# Fitting a minibinder to a serine aminopeptidase S33 domain

A phenylalanine at the end of a leucine-rich helix lay at the heart of this site, its ring against the starting binder's first helix. The target was a serine aminopeptidase S33 domain-containing protein from Pseudomonadota, and the binder was a helical miniprotein of 74 residues. All structures and binding outcomes here were computed, not measured.

Target sequence: MRTEEVVFSSAGTSLAGTLTLPANQSPCSCVVMVHGSGPQDRDGNISGFNVRIFKLLAEYFAQKGIAALRYDKRGCAQSGGSFINSGLSEMVNDACSAIDYAGERIEVDKRCIYVLGHSEGAVLAPEIGLKRPNLAGLIMLCASIRSFEEDFIKNSEVLNQDLAKVTGIKGILARWLFHTKDPAKSVADLRRKVEKTNSKRMWISFSRVSTKFYRETFNYDIKTYLRENKLPILAIGGSKDFQCHPDDTRQIPSISQSETTVHIIENMDHMLRTQEENPTLLSYKNAGEKPMMQEVKELISNWVRSKT

Starting binder: MNINQILAFRLLSMSDEELLKFLERVLAYKKGGDDGDIFDLFFGDDDDDDDDDDKEQKKENFKRLKKIVKKLMK

Here is the predicted structure of the unmutated complex.
Amino acid sequence: MRTEEVVFSSAGTSLAGTLTLPANQSPCSCVVMVHGSGPQDRDGNISGFNVRIFKLLAEYFAQKGIAALRYDKRGCAQSGGSFINSGLSEMVNDACSAIDYAGERIEVDKRCIYVLGHSEGAVLAPEIGLKRPNLAGLIMLCASIRSFEEDFIKNSEVLNQDLAKVTGIKGILARWLFHTKDPAKSVADLRRKVEKTNSKRMWISFSRVSTKFYRETFNYDIKTYLRENKLPILAIGGSKDFQCHPDDTRQIPSISQSETTVHIIENMDHMLRTQEENPTLLSYKNAGEKPMMQEVKELISNWVRSKT
Amino acid sequence: MNINQILAFRLLSMSDEELLKFLERVLAYKKGGDDGDIFDLFFGDDDDDDDDDDKEQKKENFKRLKKIVKKLMK
């Protein structure tokens, strides 16, 4: 396994990343990795959530003769630009630029480039595929196909339930800060705020957020892109994913026009780790200390090799 | 996860000792102090281009947090 630090341009912005190469195969297939939501580095880490999903996948793929390209999200870590001024369109365009860069590498077979997205990155993968129709396939991990409003309401209800279980001072403080009395009203109010403002940034609760991100997310319908998709899809969900329900993954074949392979991995959570109990938000506290499930790594590598 | 889930996770993941230190820092924090921004430490605000409106909103958010913590500690 060899690693190379790389820089590529996306619309005048320098994006920094890592190309992970197998020791013995050239040219080889390459998987370009697309982040979930939040200010993620190239490994897929956010502060407090160091689960290293993309690093672990890239290292496993190299053992299987598959290259991987991962990069720091725009405005994060060593990449230029501004995360707080970015939305979904920048994430899609940056992924397209990463694909183009991978295709310029002599170590990479440009006919065998795949996009792998996790969570929100999986939601973006069909649009990326339409913008780069020469991709060999799309790998969608833990996708949601429901609207942002539906996800917001469900996530708020789950959070309220988790907060209600916490005793003591910590629980009282957490509920005062984060309980959402009427999630449907809250997301409707957020939508109106996003529609009225001309500011690039706005404040939600205690956090500054990208107006562009929320505006684009409210208007994003993955099904539009899935209906037009012609690329092969590997879609994988986990039976213990409370953020992106596995039924959403099961629905993808009924929407996409192309060959779609679906797996729901028993006892896999949103972080691709084993979860045998009913998960709560706190179930993630030690996720980075668990190994990634072998089954998900095998399913992806076998599928990529079967297409090569 | 949405923003509130991330922030709740950070709060709920604290040990009792970490929580007490956090509460003490919130109550003892002085405007214009040099201890770093308690909001940035806890809430994970990683922007490095705060403007005047952002600084003012952070002050208002801190006042809200301190008021809540004072009520909790009564």

Each design was made from the running best and compared with it. Changes always refer to binder residues.

## 1. Q5A+Q57Y

Q5, in helix 1, lay against target N155 and L159, and Q57, in helix 4, against target W203. The predicted affinity came out behind that of the starting design, which stayed the running best.

A5 only grazed the target, Y57 found no steady partner, and the binder shifted, parting S13 from target K285. Shortening one contacting side chain and displacing another may have loosened the fit.

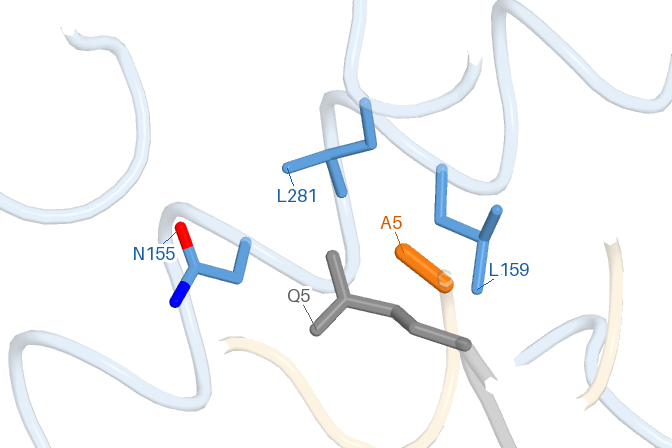
Q5A beside target N155, L159 and L281, with the old side chain gray, the new one orange and target residues blue. Dashes in these pictures mark polar contacts in a single prediction; only those that persist from model to model count as bonds in the text.

## 2. K58A+I68F

Both positions were in helix 4, where K58 touched target W203 and I68 touched target W176. This variant was predicted to bind better and became the running best.

A58 still met W203, while F68 spread across target I172, L173 and W176. The larger ring plausibly covered more of this hydrophobic patch, though neither change was tested alone.

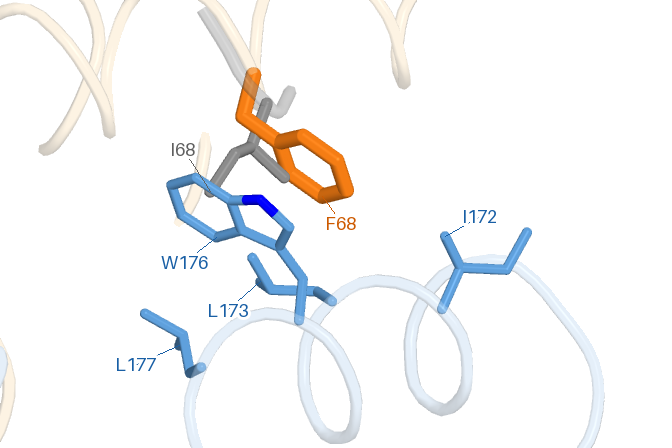
I68F with target I172, L173, W176 and L177.

## 3. A8V+L19Y+D50N+Q57L

A8 rested on target F178, L19 in helix 2 on target K170, and Q57 on target W203. Loop residue D50 had no steady partner. These changes were predicted to leave a much poorer binder and were dropped.

V8 added target L159 and L281, Y19 hydrogen-bonded to the target I169 backbone, and N50 to target R208. However, L57 left W203, and binder L12 lost its hydrogen bond to K170. The new contacts may have come at the expense of the existing fit.

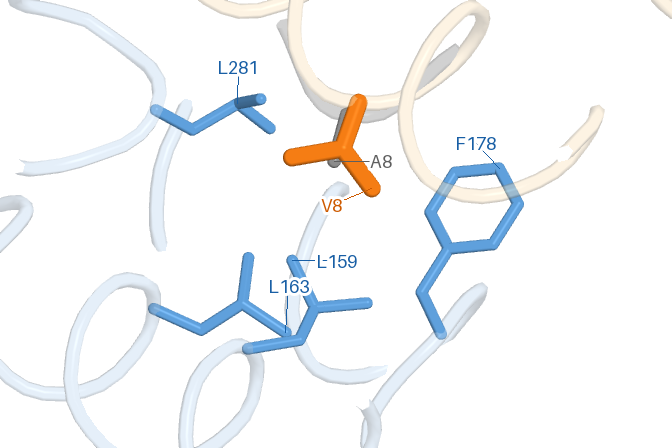
A8V among target L159, L163, F178 and L281.

## 4. L11R+L23F

L11, in helix 1, sat on target L173 and A174, while L23, in helix 2, brushed target I169 and L173. Binding was expected to be far weaker, so the running best stood.

F23 settled against I169 and L173, but R11 touched only target F178. Placing a charged side chain on a hydrophobic surface was the likelier problem, since burying charge costs favorable interactions with water.

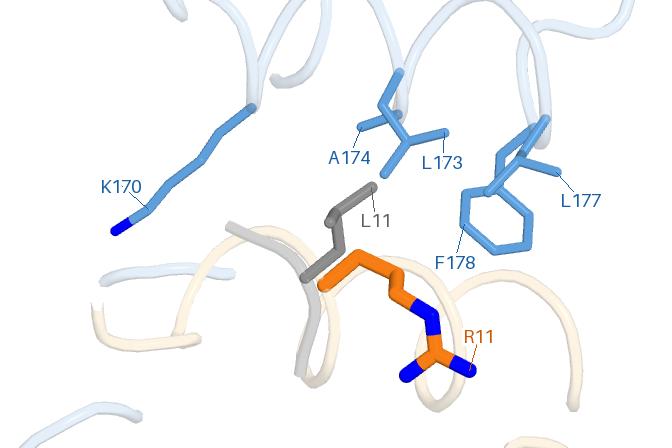
L11R near target K170, L173, A174, L177 and F178.

## 5. L11W+S13W+I38L+Q57S

L11 touched target L173 and A174, S13 target K285, and Q57 target W203. I38, in helix 3, met target F206 through packing and a backbone hydrogen bond. Predicted binding deteriorated sharply, and nothing was kept.

W11 extended its reach to target K170, L177 and F178, and W13 to target F49 and Y284, but L38 and S57 lost their partners. Those losses, or crowding by two tryptophans, could have outweighed the gains.

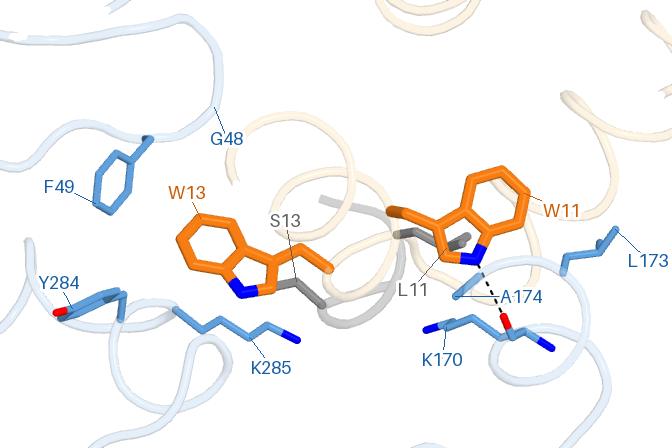
L11W and S13W with target G48, F49, K170, L173, A174, Y284 and K285.

## 6. L7V+L12I+F68E+L72E

In helix 1, L7 touched target F178, and L12 target V166, K170 and L282. In helix 4, F68 and L72 shared target I172 and L173, with F68 also on W176 and L72 on I169. The prediction classed this variant as strongly affinity-reducing, and it was discarded.

V7 kept F178, and I12 exchanged K170 for target L163. E68 lost steady contact, and E72 retained only I169. Two carboxylates were probably a poor match for that hydrophobic face.

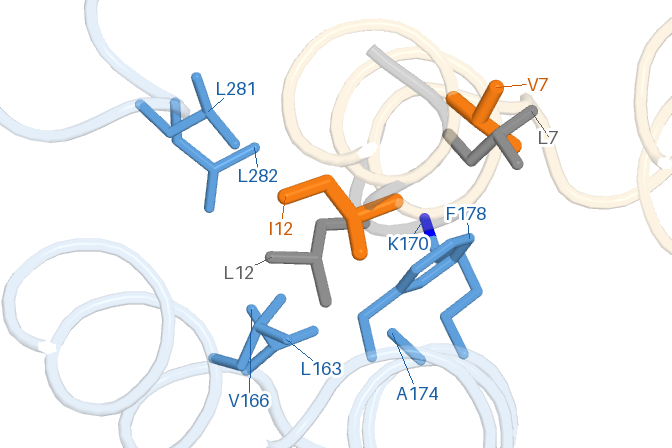
L12I and L7V with target L163, V166, K170, A174, F178, L281 and L282.

## 7. F9I+L72K

F9, in helix 1, lay among target F49, L281, Y284 and K285, and L72 on target I169, I172 and L173. The computed affinity fell behind that of the running best, which stayed in place.

I9 reached only L281, and K72 only I172. Isoleucine apparently could not span the ring's space, and position 72 had now lost packing with either sign of charge.

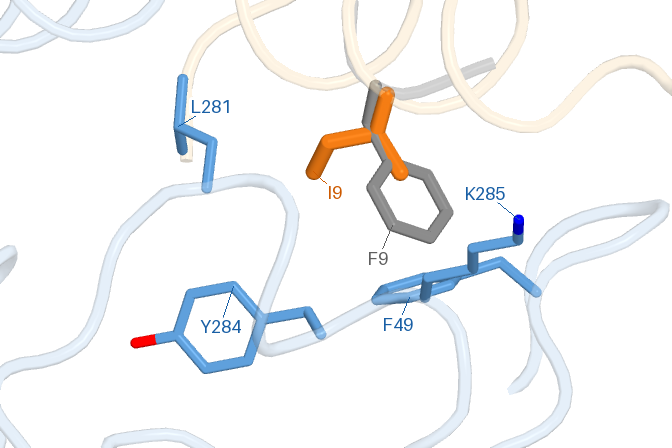
F9I with target F49, L281, Y284 and K285.

## 8. L11F+D37H+F42Y+F43A

L11 touched target L173 and A174. In helix 3, D37 skimmed target residues 206 to 208, F42 met target F178, and F43 target S47. This variant was predicted to bind about the same and was not adopted.

F11 added target K170, L177 and F178, and Y42 moved to target F83, I84, R208 and V209. H37 and A43 had no steady partners. Gains and losses may have balanced, and position 11 seemed able to hold a larger nonpolar ring.

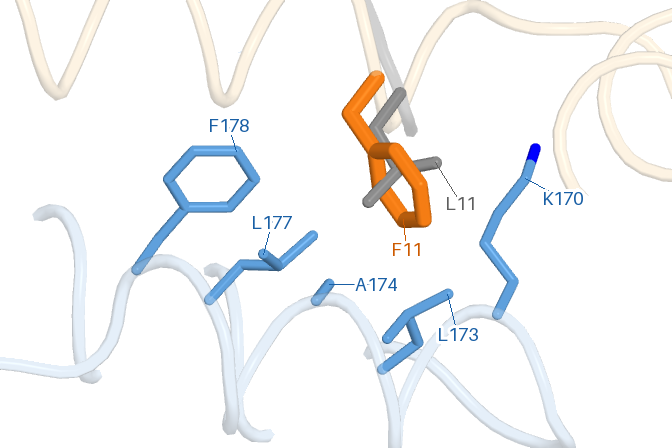
L11F with target K170, L173, A174, L177 and F178.

## 9. F39H+F43Y

In helix 3, F39 scarcely reached target P39, and F43 rested on target S47. The pair was predicted to leave binding essentially unchanged, so the running best remained.

H39 made no steady contact, and Y43 only brushed target R208. Both positions appeared peripheral enough to tolerate more polar rings.

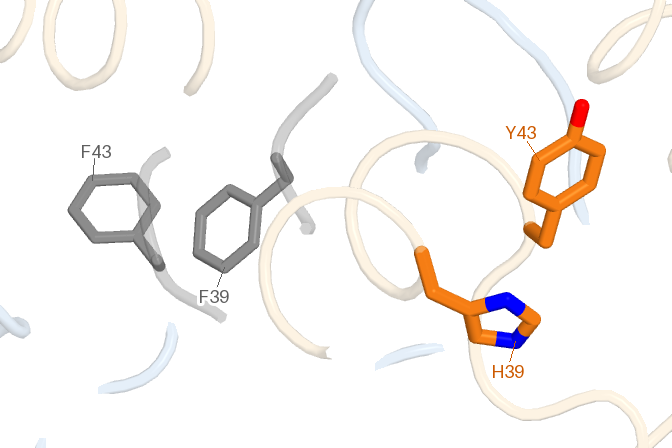
F43Y and F39H, with the old binder laid onto the new pose and no target residue near enough to draw.

## 10. Q5I+A8Y

Q5 touched target N155, and A8, one helical turn along, target F178. Binding was expected to weaken, and the pair was set aside.

I5 added target L281, and Y8 reached target L159, D162, L163, V166 and L281. Meanwhile binder F9 and S13 stopped packing against target K285, and L12 against target K170. The added bulk may have nudged helix 1 out of place.

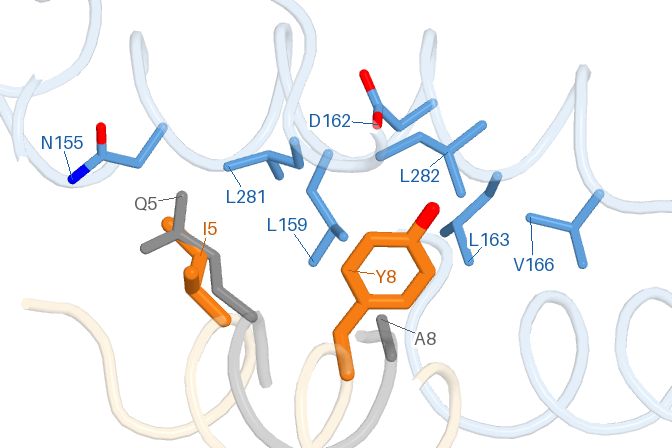
A8Y and Q5I with target N155, L159, D162, L163, V166, L281 and L282.

## 11. I6V+L65Y

I6, in helix 1, grazed target I46, and L65, in helix 4, lightly touched target L173, W176, L177 and F206. Modelled binding deteriorated greatly, and neither change was retained.

V6 still grazed I46, Y65 pressed on W176 and L177, and binder S13 lost its packing on target K285. These modest differences did not explain so large a drop.

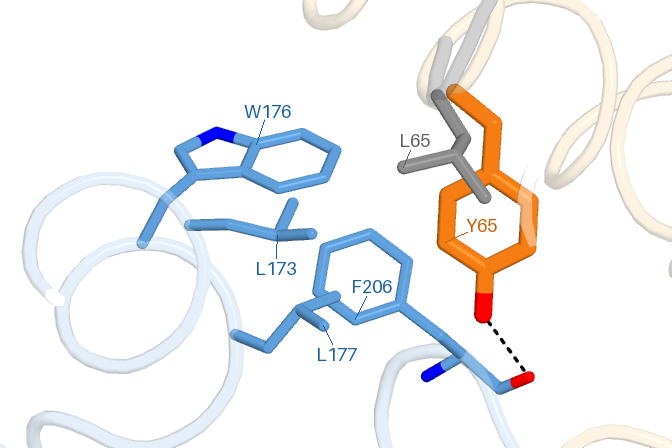
L65Y with target L173, W176, L177 and F206.

## 12. L7S+L19F

L7 lay on target F178, and L19 on target K170. The prediction classed this variant as affinity-enhancing, making it the new running best.

S7 kept F178, and F19 covered target I169, K170 and L173. Binder L11 gained F178 while leaving L173, and F42 gained target F206. The ring at 19 plausibly suited the nonpolar surface, and the smaller S7 may have made room for neighbors. Tyrosine had reached the same patch in design 3, which fared badly with different accompanying changes, so the ring alone could not be credited.

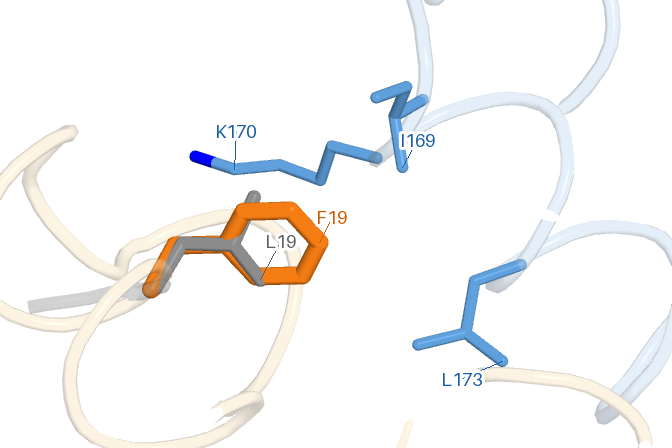
L19F with target I169, K170 and L173.

## 13. A8M+F42L

A8 touched target F178, and F42 target L177, F178 and F206. The predicted affinity came out about even, and the running best was retained.

M8 added target L159, L163 and L281, while L42 barely reached L177. A gain may have offset a loss, and flexible methionine perhaps fitted position 8 more easily than branched valine or rigid tyrosine.

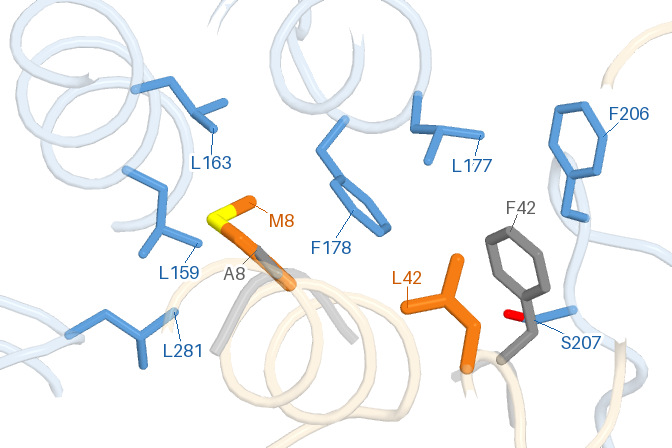
A8M and F42L with target L159, L163, L177, F178, F206, S207 and L281.

## 14. I6T+L11T+S13Y+D54R

I6 brushed target I46, L11 touched target A174 and F178, and S13 hydrogen-bonded through its backbone to target K285. D54, in helix 4, formed a salt bridge with target R208. This variant was predicted to bind far worse and was dropped.

T6 lost contact, T11 kept only F178, and R54 put positive charge beside R208. Y13 spread onto target F49, L282 and Y284 as binder M1 left F49 and Y284. Charge repulsion, thinner packing and displacement of M1 could all have contributed.

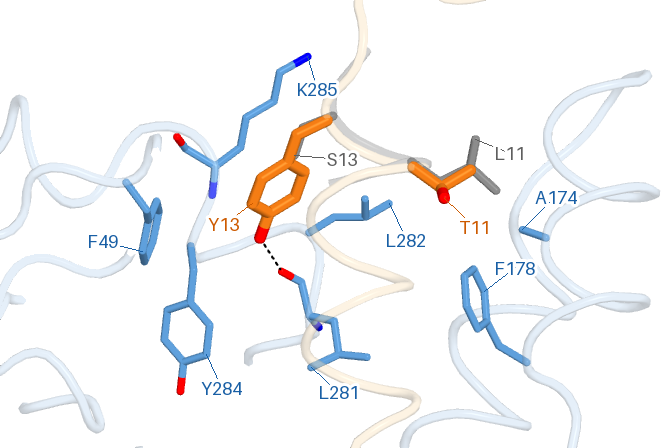
S13Y and L11T with target F49, A174, F178, L281, L282, Y284 and K285.

## 15. I3V+N4K+D49G+D50M

In helix 1, I3 touched target V209, and N4 grazed target L159 and F178. In the acidic loop, D49 barely reached target R201, while D50 formed a salt bridge with it. The changes were predicted to give a better binder and were all carried forward.

V3 moved to target S207. K4 lay along L159 and F178, hydrogen-bonding to the F178 backbone and target T180. The G49 backbone bonded to target R208, and M50 packed against that arginine. Lysine's reach and glycine's flexibility may both have helped, but their effects were not separated.

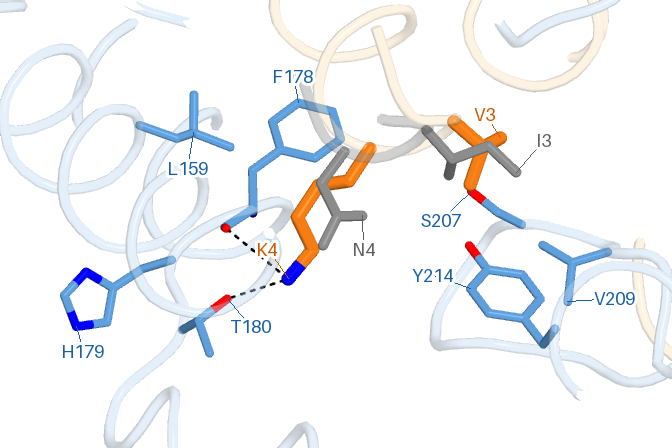
N4K and I3V with target L159, F178, H179, T180, S207, V209 and Y214.

## 16. D37E+D48E

D37 had no steady partner. Loop residue D48 hydrogen-bonded to target S82, the backbone of target F83 and I84, and, through its own backbone, target R208. Binding was expected to be neither stronger nor weaker, and the running best stood.

E37 remained free, and E48 kept only the R208 bond. The lost bonds may have been worth little, or were offset as binder Q5 and L12 regained target N155 and K170.

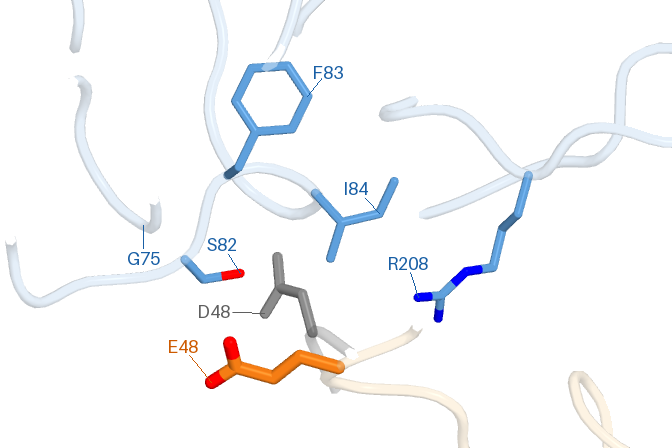
D48E with target G75, S82, F83, I84 and R208.

## What the predictions favor

The overall best was design 15, which combined K58A+I68F, L7S+L19F and I3V+N4K+D49G+D50M. It was predicted to bind far better than the start, with a confidently modelled interface.

Final binder: MNVKQISAFRLLSMSDEEFLKFLERVLAYKKGGDDGDIFDLFFGDDDDGMDDDDKEQAKENFKRLKKFVKKLMK

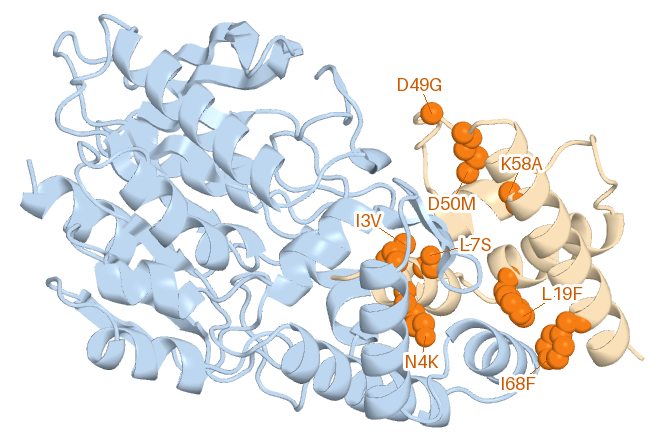
The final complex, with the target pale blue, the binder pale orange and side chains that differ from the start as orange spheres.

Because changes came in groups, these preferences are inferences. The predictions favored nonpolar coverage of the target helix from I169 to F178, supplied by binder L11, F19, F42, F68 and L72. In helix 1, they favored an aromatic ring at 9 against target F49 and Y284, leucine at 12 against target V166 and L282, and small residues at 7, 8 and 13, although methionine was tolerated at 8. At the polar edges, they favored a long hydrogen-bond donor at 4, an acid at 54 facing target R201 and R208, glycine and methionine at 49 and 50, and glutamine at 57 on target W203.

Designs predicted to bind worse carried charge at 11, 68 or 72, arginine at 54, large rings at 8, 13 or 65, or a replacement for Q57. On this target, the predictions favored extending hydrophobic coverage while leaving the existing fit of helix 1 largely intact.